# Antibody Fv edits against a response regulator transcription factor

The target was a response regulator transcription factor from Alphaproteobacteria: MKQTATRNGNRILIVDDDDDFRQILSQQMQLHEGFVATQVATAADALRESRNNSYDFIILDVGLPDMDGREACRVMRRNGVTTPIIMLTGADTEVDTILGLDSGANDYVTKPFRIEVLLARIRALDH

Starting Fv, numbered sequentially along each chain: VH: QVQLQQSAAELARPGASVKMSCKASGYTFTDHRMHWVKQRPGQGLEWIGYIRPGNGFTEYNQNFKDKTTLTADKSSSTAYMQLNSLTSEDSAVYYCARIEGNSALVYWGQGTLVTVSA VL: DIVLTQSPASLAVSLGQRATISCRASESLDQYLYITLNWFQQTPGQPPKLLIYGTSNLASGVPARFSGSGSGTDFSLNIHPMEEDDTAMYFCQQYWNRLATFGGGTKLEIK

Modelled complex:
Amino acid sequence: MKQTATRNGNRILIVDDDDDFRQILSQQMQLHEGFVATQVATAADALRESRNNSYDFIILDVGLPDMDGREACRVMRRNGVTTPIIMLTGADTEVDTILGLDSGANDYVTKPFRIEVLLARIRALDH
Amino acid sequence: QVQLQQSAAELARPGASVKMSCKASGYTFTDHRMHWVKQRPGQGLEWIGYIRPGNGFTEYNQNFKDKTTLTADKSSSTAYMQLNSLTSEDSAVYYCARIEGNSALVYWGQGTLVTVSA
Amino acid sequence: DIVLTQSPASLAVSLGQRATISCRASESLDQYLYITLNWFQQTPGQPPKLLIYGTSNLASGVPARFSGSGSGTDFSLNIHPMEEDDTAMYFCQQYWNRLATFGGGTKLEIK
């Protein structure tokens, strides 16, 4: 059963409907962490990707066009996805953070954020 | 062409609530966020927040989270902002605005003046 | 929270001369992943009008006498030559992934 061990463990799913932000974030993940990024703009596509492919990390925006990203996270967890998930939000209230963590996410980052903050959180979960 | 038509000026007493509207035309209402901005007389602009009309999702500037409620009606292509517990600090012009492309609030409504007086 | 501080609060410039308006961010914008700095013009009784997006790009229909520059914490809007129609309020704005903050504004008028 060695075949599953041949992956690099560097696949990241980036879910955000802002095309420019998403492309720049993908470039930074490649540059700083060597990730290979799959980019999607909607919760529906994120759910499909998480069912059909294995990912080592997921970055998931709360403010998606078709579904609250926290709800998408709950659906992923109910479907058996165990991948580390970091939520991105534009709101920084304790209530919104608690609701994000109650969704099954591993961490929560408020926007705007510095890239080194996100990288530190990824590294903390990468074990 | 994109047009944002806002409701008429409001006069209100302290402690009351007002609800204003922003009717969109010239584009698919549910495809774009609607932003709201406050401007007190002779002062700068304050970003309030936005709504995604397609699903009702909102994000707020922290300073406005307890003051404002953003809603939208897809069937009438109309966004709404409600201001609660009015004080004189709420007297301002309120704009709705939409982003063009990737970076800037390009389309603005004409503004709704709210005056709070005893 | 990023705070934008504009200076001066008020500026009077002779026709044909250069007007320079500054916007200082409370922290370097270069540290953030894809943040934009925009400039708006507002004449009395009108909504704001976009002049400059992404620090230095002219919006559609904006005359070339407007220009923007800057990086890090320091950004500027330049108007040269100054014309009568340029009497207005000017605002800088940072915009990052759907979130926005405005500067306090600068009143520009003819000397």
């Amino acid at each position: 059963m060695k075949q599953t061990a041949t992956r690099n463990g560097n696949r990241i799913l980036i879910v955000d409907d802002d095309d420019d932000f998403r492309q720049i974030l993908s470039q930074q993940m490649q540059l700083h962490e060597g990730f290979v990024a799959t980019q999607v703009a909607t919760a529906a596509d994120a759910l499909r990707e998480s069912r059909n492919n294995s990912y080592d990390f997921i970055i998931l925006d709360v403010g998606l066009p078709d579904m609250d990203g926290r709800e998408a996270c709950r659906v992923m967890r109910r479907n058996g996805v165990t991948t580390p998930i970091i939520m991105l939000t534009g709101a920084d209230t304790e209530v919104d953070t608690i609701l994000g963590l109650d969704s099954g996410a591993n961490d929560y980052v408020t926007k705007p954020f510095r890239i080194e903050v996100l990288l530190a959180r990824i590294r903390a979960l990468d074990h | 062409q994109v047009q944002l038509q806002q409701s008429a000026a409001e006069l209100a007493r302290p402690g009351a609530s007002v609800k204003m509207s922003c009717k969109a035309s010239g584009y698919t209402f549910t495809d774009h966020r609607m932003h709201w901005v406050k401007q007190r007389p002779g002062q700068g602009l304050e970003w309030i927040g936005y709504i995604r009309p397609g699903n009702g999702f909102t994000e707020y500037n922290q300073n406005f989270k307890d003051k404002t409620t953003l809603t939208a009606d897809k069937s009438s292509s109309t966004a709404y902002m409600q201001l609660n517990s009015l004080t004189s600090e709420d007297s301002a012009v309120y704009y709705c605005a939409r982003i063009e492309g990737n970076s800037a609030l390009v389309y603005w409504g004409q503004g709704t003046l709210v005056t709070v007086s005893a | 929270d990023i705070v934008l501080t504009q200076s001066p609060a008020s500026l009077a410039v002779s026709l044909g001369q250069r007007a320079t308006i500054s916007c200082r961010a409370s922290e370097s914008l270069d540290q953030y992943l894809y943040i934009t700095l925009n400039w708006f013009q507002q004449t009395p009784g009108q909504p704001p009008k976009l002049l400059i997006y992404g620090t230095s790009n002219l919006a559609s229909g904006v005359p070339a006498r407007f220009s923007g520059s800057g990086s890090g914490t320091d950004f500027s809007l330049n108007i040269h030559p100054m014309e009568e129609d340029d009497t207005a309020m000017y605002f800088c704005q940072q915009y990052w992934n759907r979130l926005a903050t405005f500067g306090g504004g600068t009143k520009l008028e003819i000397k």

All structures and binding effects here came from computational prediction, not from laboratory tests.

## Heavy-chain R52K

Heavy-chain R52, in CDR-H2, formed a salt bridge with target D17, hydrogen-bonded to the G63 backbone and lay against L64 and P65. R52K yielded a binder predicted to grip the target less firmly than the incumbent, the starting design. The mutant could not be placed reliably. Positive charge alone was apparently insufficient, perhaps because lysine lacks arginine's broad, flat end.

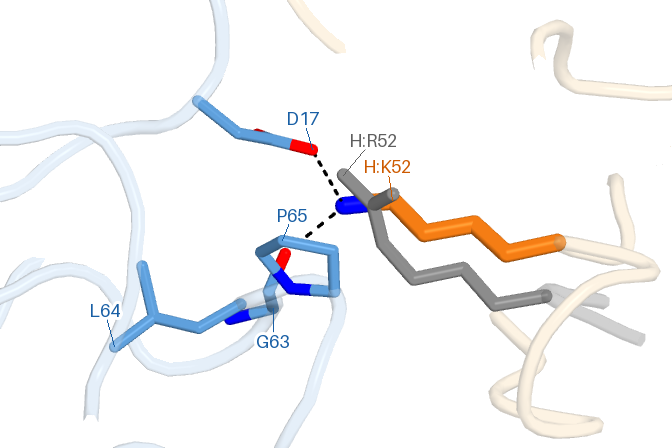
Heavy-chain R52K near target D17, G63, L64 and P65, with the old side chain gray, the new one orange and target residues blue. The close-ups each come from a single predicted structure, whose polar contacts are dashed; a bond that most other predictions lack is treated as absent in the text.

## Heavy-chain R33Y and light-chain Y34Q

Heavy-chain R33, in CDR-H1, paired with target D17, while light-chain Y34, in CDR-L1, hydrogen-bonded to D20 and touched I24. The double mutant's predicted affinity sank below the incumbent's. No dependable pose emerged. Losing either the salt bridge or the ring could have been responsible.

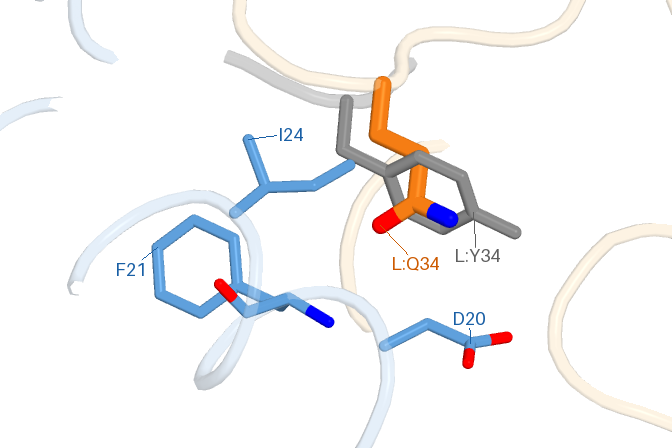
Light-chain Y34Q with target D20, F21 and I24.

## Heavy-chain R52Y and light-chain L33I

Heavy-chain R52 bridged to target D17, and light-chain L33, in CDR-L1, rested on F21, I24, L25 and Q28. This mutant was predicted to be a better binder than the incumbent, and both edits were kept.

Y52 lay against target P65, and heavy-chain R33 took over the bond to the G63 backbone. Light-chain I33 left Q28 but reached F113 and I115. Either tyrosine on proline or isoleucine's fit in the hydrophobic patch may have helped.

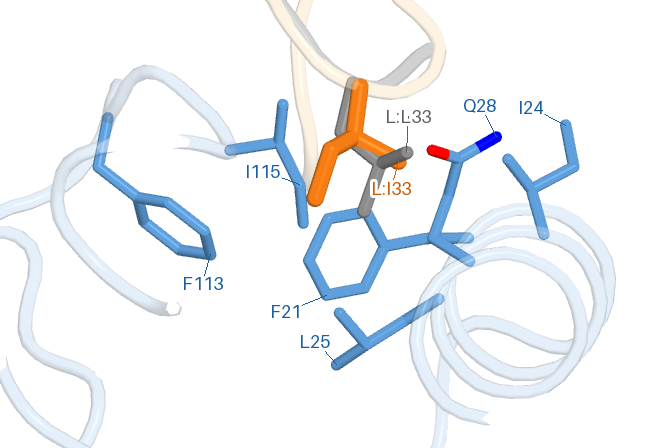
Light-chain L33I with target F21, I24, L25, Q28, F113 and I115.

## Light-chain Y32F

Light-chain Y32, in CDR-L1, covered target P112, F113 and R114. Between the incumbent and Y32F, the better predicted binder was the incumbent. The mutant's placement was uncertain. Only a hydroxyl had been removed, and it had no evident hydrogen bond to the target, so the contacts did not explain the loss.

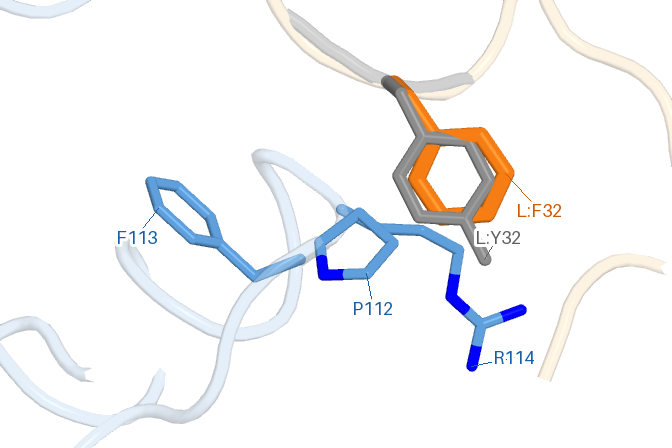
Light-chain Y32F with target P112, F113 and R114.

## Light-chain I33T/N97D

Light-chain I33 sat in the target's hydrophobic patch, and N97, in CDR-L3, hydrogen-bonded to target D16, D18 and K111. I33T/N97D yielded a binder expected to hold the target far less firmly than the incumbent. It had no trustworthy pose. Threonine probably suited the nonpolar surface poorly, and aspartate may have been repelled by the target's aspartates, but the effects were not separated.

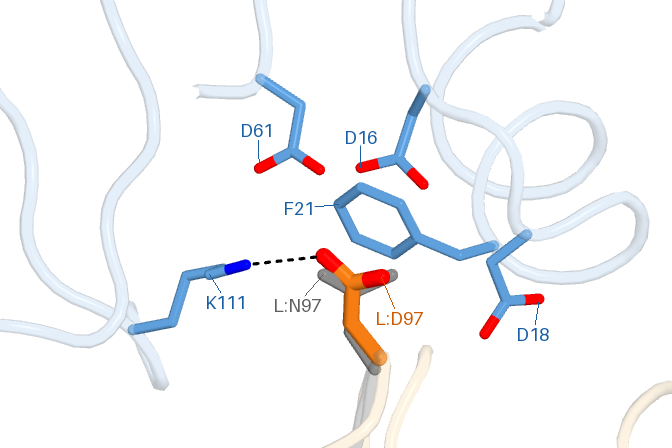
Light-chain N97D with target D16, D18, F21, D61 and K111.

## Heavy-chain N55S/F57L

In CDR-H2, heavy-chain N55 bonded to the backbone of target L64 and P65, and F57 leaned on V62 and G63. The mutant's predicted affinity rose above the incumbent's, and both edits were carried forward.

S55 kept backbone bonds to both partners and reached target M67, while L57 touched the same residues as before. Heavy-chain Y52 gained a hydrogen bond to D17 and contact with L64, although a few contacts elsewhere lapsed. The smaller side chains may have let the loop settle closer.

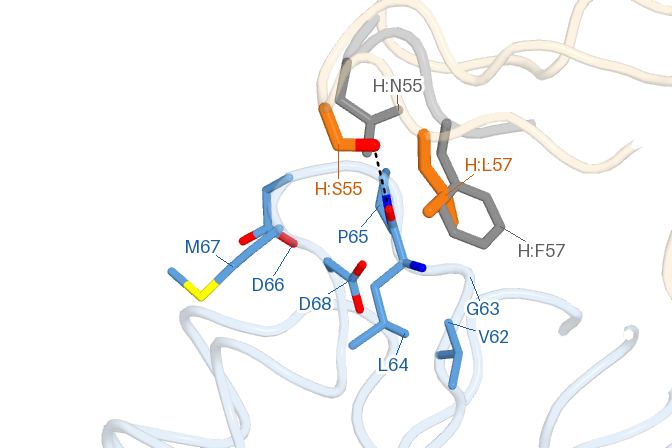
Heavy-chain N55S/F57L along target V62 to D68.

## Heavy-chain Y52R

Heavy-chain Y52 hydrogen-bonded to target D17 and lay across G63, L64 and P65. The revertant was computed to be a far worse binder than the incumbent.

Arginine recovered its D17 salt bridge and G63 bond, but heavy-chain S55 lost its hold on target L64 and M67, and L57 left V62. In this background, tyrosine seemed to seat the whole loop better.

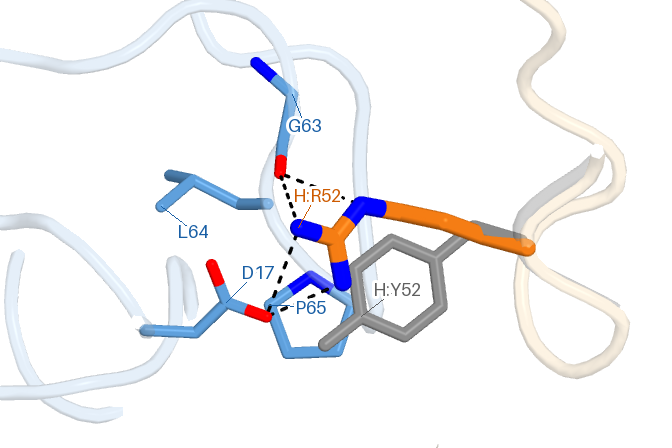
Heavy-chain Y52R with target D17, G63, L64 and P65.

## Heavy-chain L57Y

Heavy-chain L57 rested on target V62 and G63. Of the incumbent and L57Y, the better predicted binder was the mutant, which became the incumbent.

Y57 touched the same residues, while light-chain R98 gained salt bridges to target D16 and D17. A flat ring may cover the exposed backbone at glycine well, though the local contacts left the gain unexplained.

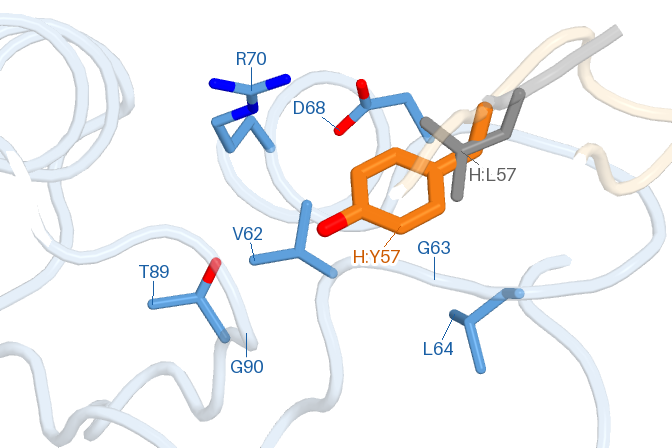
Heavy-chain L57Y near target V62, G63, D68, R70 and G90.

## Heavy-chain Y52W and light-chain Y32E

Heavy-chain Y52 bonded to target D17, and light-chain Y32 covered P112 to R114. Replacing both yielded a binder with a weaker predicted grip than the incumbent's.

W52 kept similar packing but bonded to the G63 backbone instead of D17. E32 abandoned its loop for target Q28 and I115, ending up near the like-charged E116, and light-chain Q31 lost R114. Repulsion and lost packing were plausible causes, though tryptophan may have contributed.

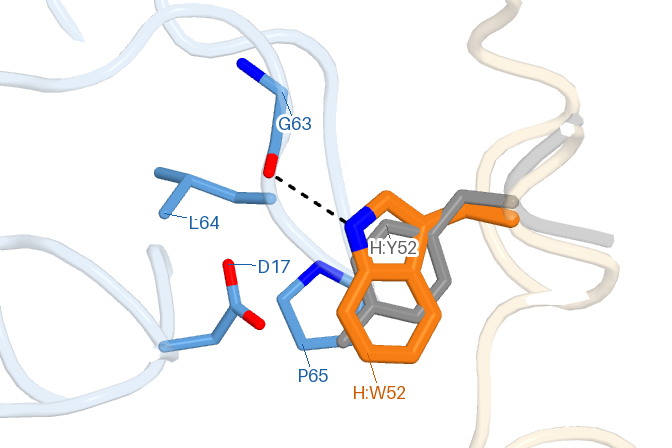
Heavy-chain Y52W with target D17, G63, L64 and P65.

## Heavy-chain G54R and light-chain R98Y

Heavy-chain G54, in CDR-H2, only grazed target P65 and D66. Light-chain R98, in CDR-L3, formed salt bridges with D16, D17 and D61 but sat near the positive K111. The mutant's modelled affinity fell below the incumbent's.

R54 lay against P65 and D66, Y98 traded the salt bridges for contact with D18, and heavy-chain Y52 lost its packing against D17. Either the lost charge pairs or a loop strained by losing glycine could have been the cause.

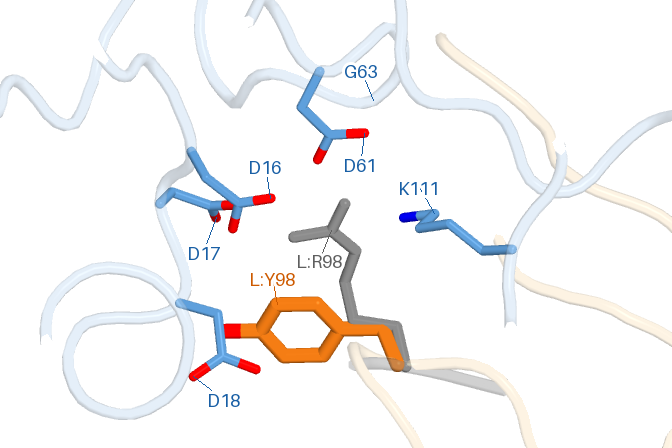
Light-chain R98Y with target D16, D17, D18, D61, G63 and K111.

## Light-chain Y34K

Light-chain Y34 lay against target D20, F21 and I24. Y34K was predicted to be about as good a binder as the incumbent, and was not adopted. Lysine formed salt bridges with D18 and D20 but left F21, so the new charge pairs may only have offset the lost packing.

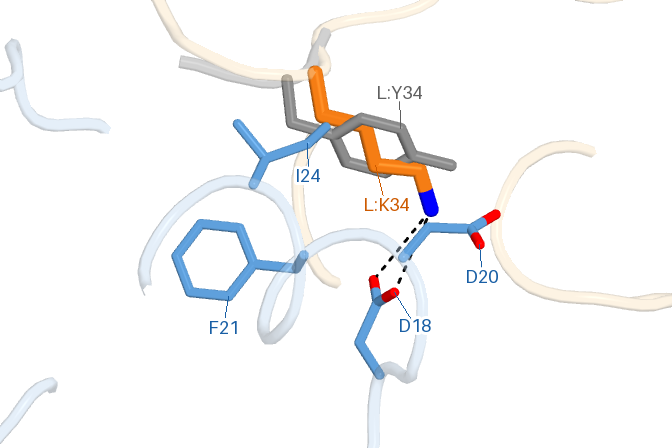
Light-chain Y34K with target D18, D20, F21 and I24.

## Light-chain N97V

Light-chain N97 hydrogen-bonded to target D16 and K111 and touched F21. Neither the incumbent nor N97V was clearly the better predicted binder, so the incumbent stayed. Valine simply rested against K111, suggesting that the hydrogen bonds were replaceable.

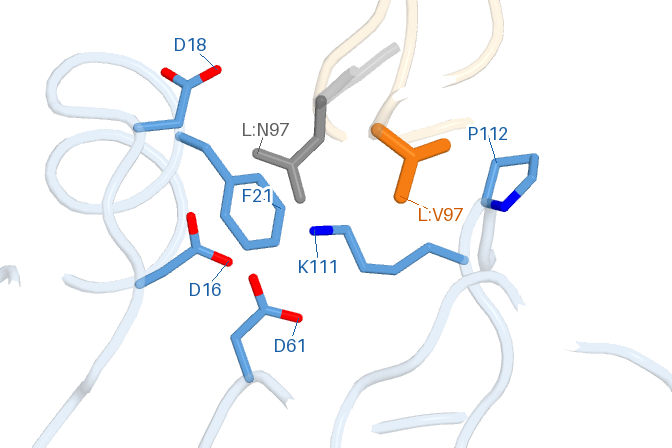
Light-chain N97V near target D16, D18, F21 and K111.

## Light-chain N97L/R98Y

Light-chain N97 bonded to target D16 and K111, and R98 paired with D16, D17 and D61. N97L/R98Y yielded a binder predicted to grip more firmly than the incumbent, and both edits were kept.

L97 nestled against target D18, F21 and K111. Y98 and light-chain Y34 both hydrogen-bonded to D18, and heavy-chain R33 regained the G63 backbone. Nonpolar packing and neutral hydrogen bonds may have cost less to bury than charges near K111. R98Y had fared worse alongside heavy-chain G54R, so its own contribution remained uncertain.

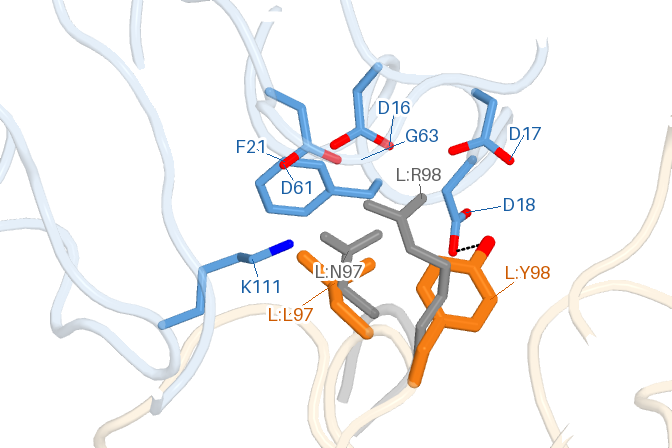
Light-chain N97L/R98Y with target D16, D17, D18, F21, D61 and K111.

## Light-chain Y34K/A100S

Light-chain Y34 now bonded to target D18 and touched D20, F21 and I24, while A100, in CDR-L3, had no lasting target contact. The mutant's predicted affinity stayed roughly level with that of the incumbent, which was retained.

K34 touched only D20 and I24, without salt bridges, and S100 stayed clear of the target. The contacts did not explain why this cost so little.

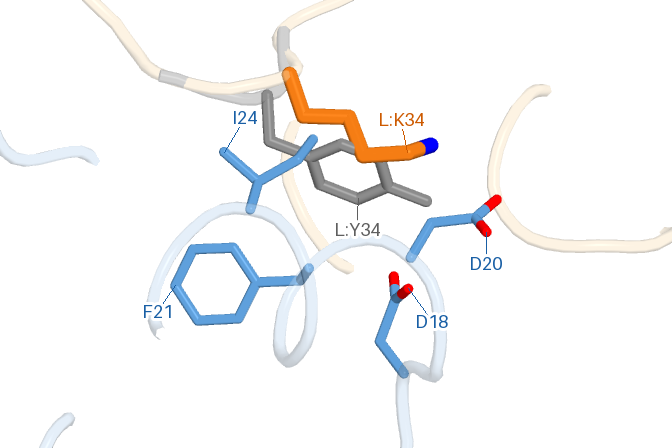
Light-chain Y34K with target D18, D20, F21 and I24.

## Heavy-chain T30F/S55W

Heavy-chain T30, in CDR-H1, brushed target P65, and S55 bonded to the L64 and P65 backbone. The mutant was predicted to be a far worse binder than the incumbent.

F30 found no stable partner. W55 reached target D68 but lost the P65 bond, and light-chain I33 lost I115. Added bulk at either position may have shifted the Fv.

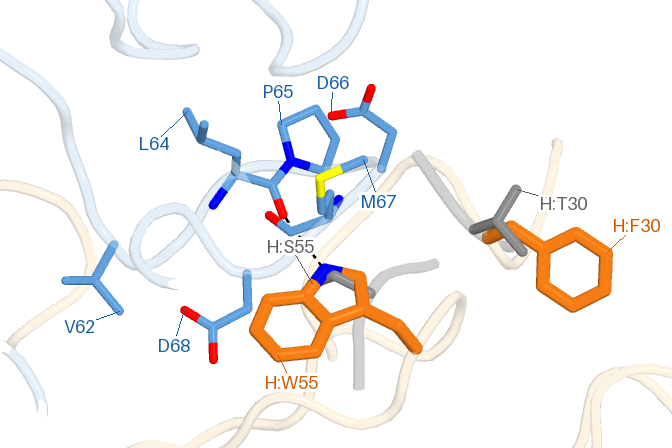
Heavy-chain T30F/S55W near target V62 and L64 to D68.

## Heavy-chain G54S and light-chain I33V

Heavy-chain G54 skimmed target P65 and D66, and light-chain I33 touched F21, F113 and I115. Of the two designs, the incumbent was by far the better predicted binder.

S54 bonded to the P65 backbone, and V33 kept isoleucine's partners and added a backbone bond to F113. However, heavy-chain Y52 lost G63, S55 lost D66, and light-chain Y34 lost its D18 bond. The heavy-chain loop may need glycine's flexibility, or valine may fill the patch less well.

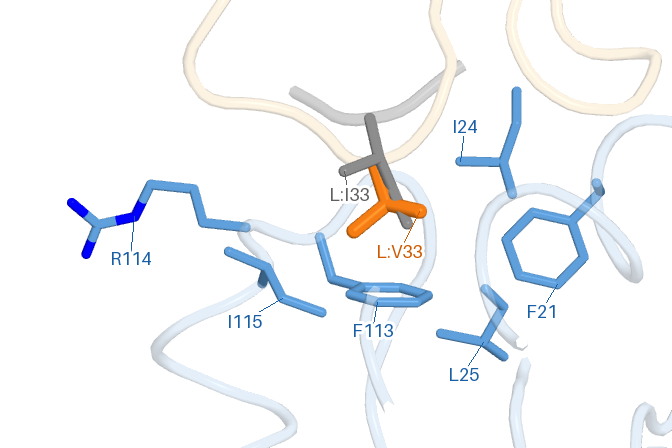
Light-chain I33V with target F21, I24, L25, F113, R114 and I115.

## Final design

The best design carried heavy-chain R52Y/N55S/F57Y and light-chain L33I/N97L/R98Y. It had a confidently modelled interface and was predicted to bind far better than the starting Fv.

Final sequence: VH: QVQLQQSAAELARPGASVKMSCKASGYTFTDHRMHWVKQRPGQGLEWIGYIYPGSGYTEYNQNFKDKTTLTADKSSSTAYMQLNSLTSEDSAVYYCARIEGNSALVYWGQGTLVTVSA VL: DIVLTQSPASLAVSLGQRATISCRASESLDQYIYITLNWFQQTPGQPPKLLIYGTSNLASGVPARFSGSGSGTDFSLNIHPMEEDDTAMYFCQQYWLYLATFGGGTKLEIK

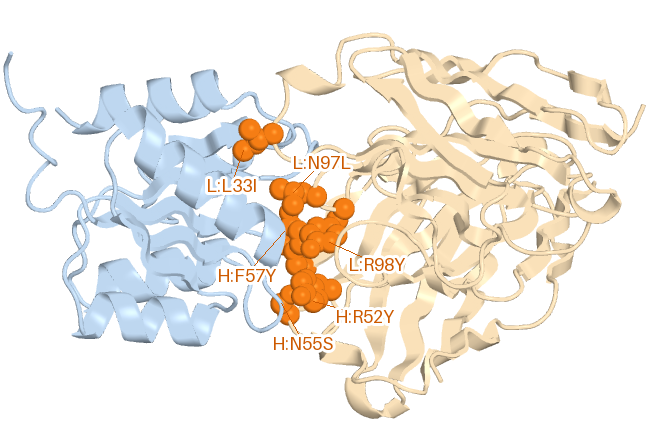
The final complex, with the target pale blue, the binder pale orange and side chains changed from the start as orange spheres.

## What the target wants from a binder

Along target V62 to M67, the predictions favored tyrosines at heavy-chain 52 and 57, with small residues at 54 and 55 (glycine and serine). Target D17 was held by heavy-chain R33 and Y52.

Around target F21 and K111 to I115, they favored aromatic and aliphatic side chains: light-chain Y32, I33 and L97, alongside the untested W96 and L99. Light-chain Y98 and Y34 supplied neutral hydrogen bonds to D18, though position 34 tolerated lysine. Extra salt bridges did not reliably improve predicted binding.

The predictions disfavored arginine or lysine at heavy-chain 52 and phenylalanine at light-chain 32. On weaker evidence from paired edits, they also argued against acids at light-chain 32 or 97, a smaller residue at light-chain 33, replacing heavy-chain G54, and bulk at heavy-chain 55.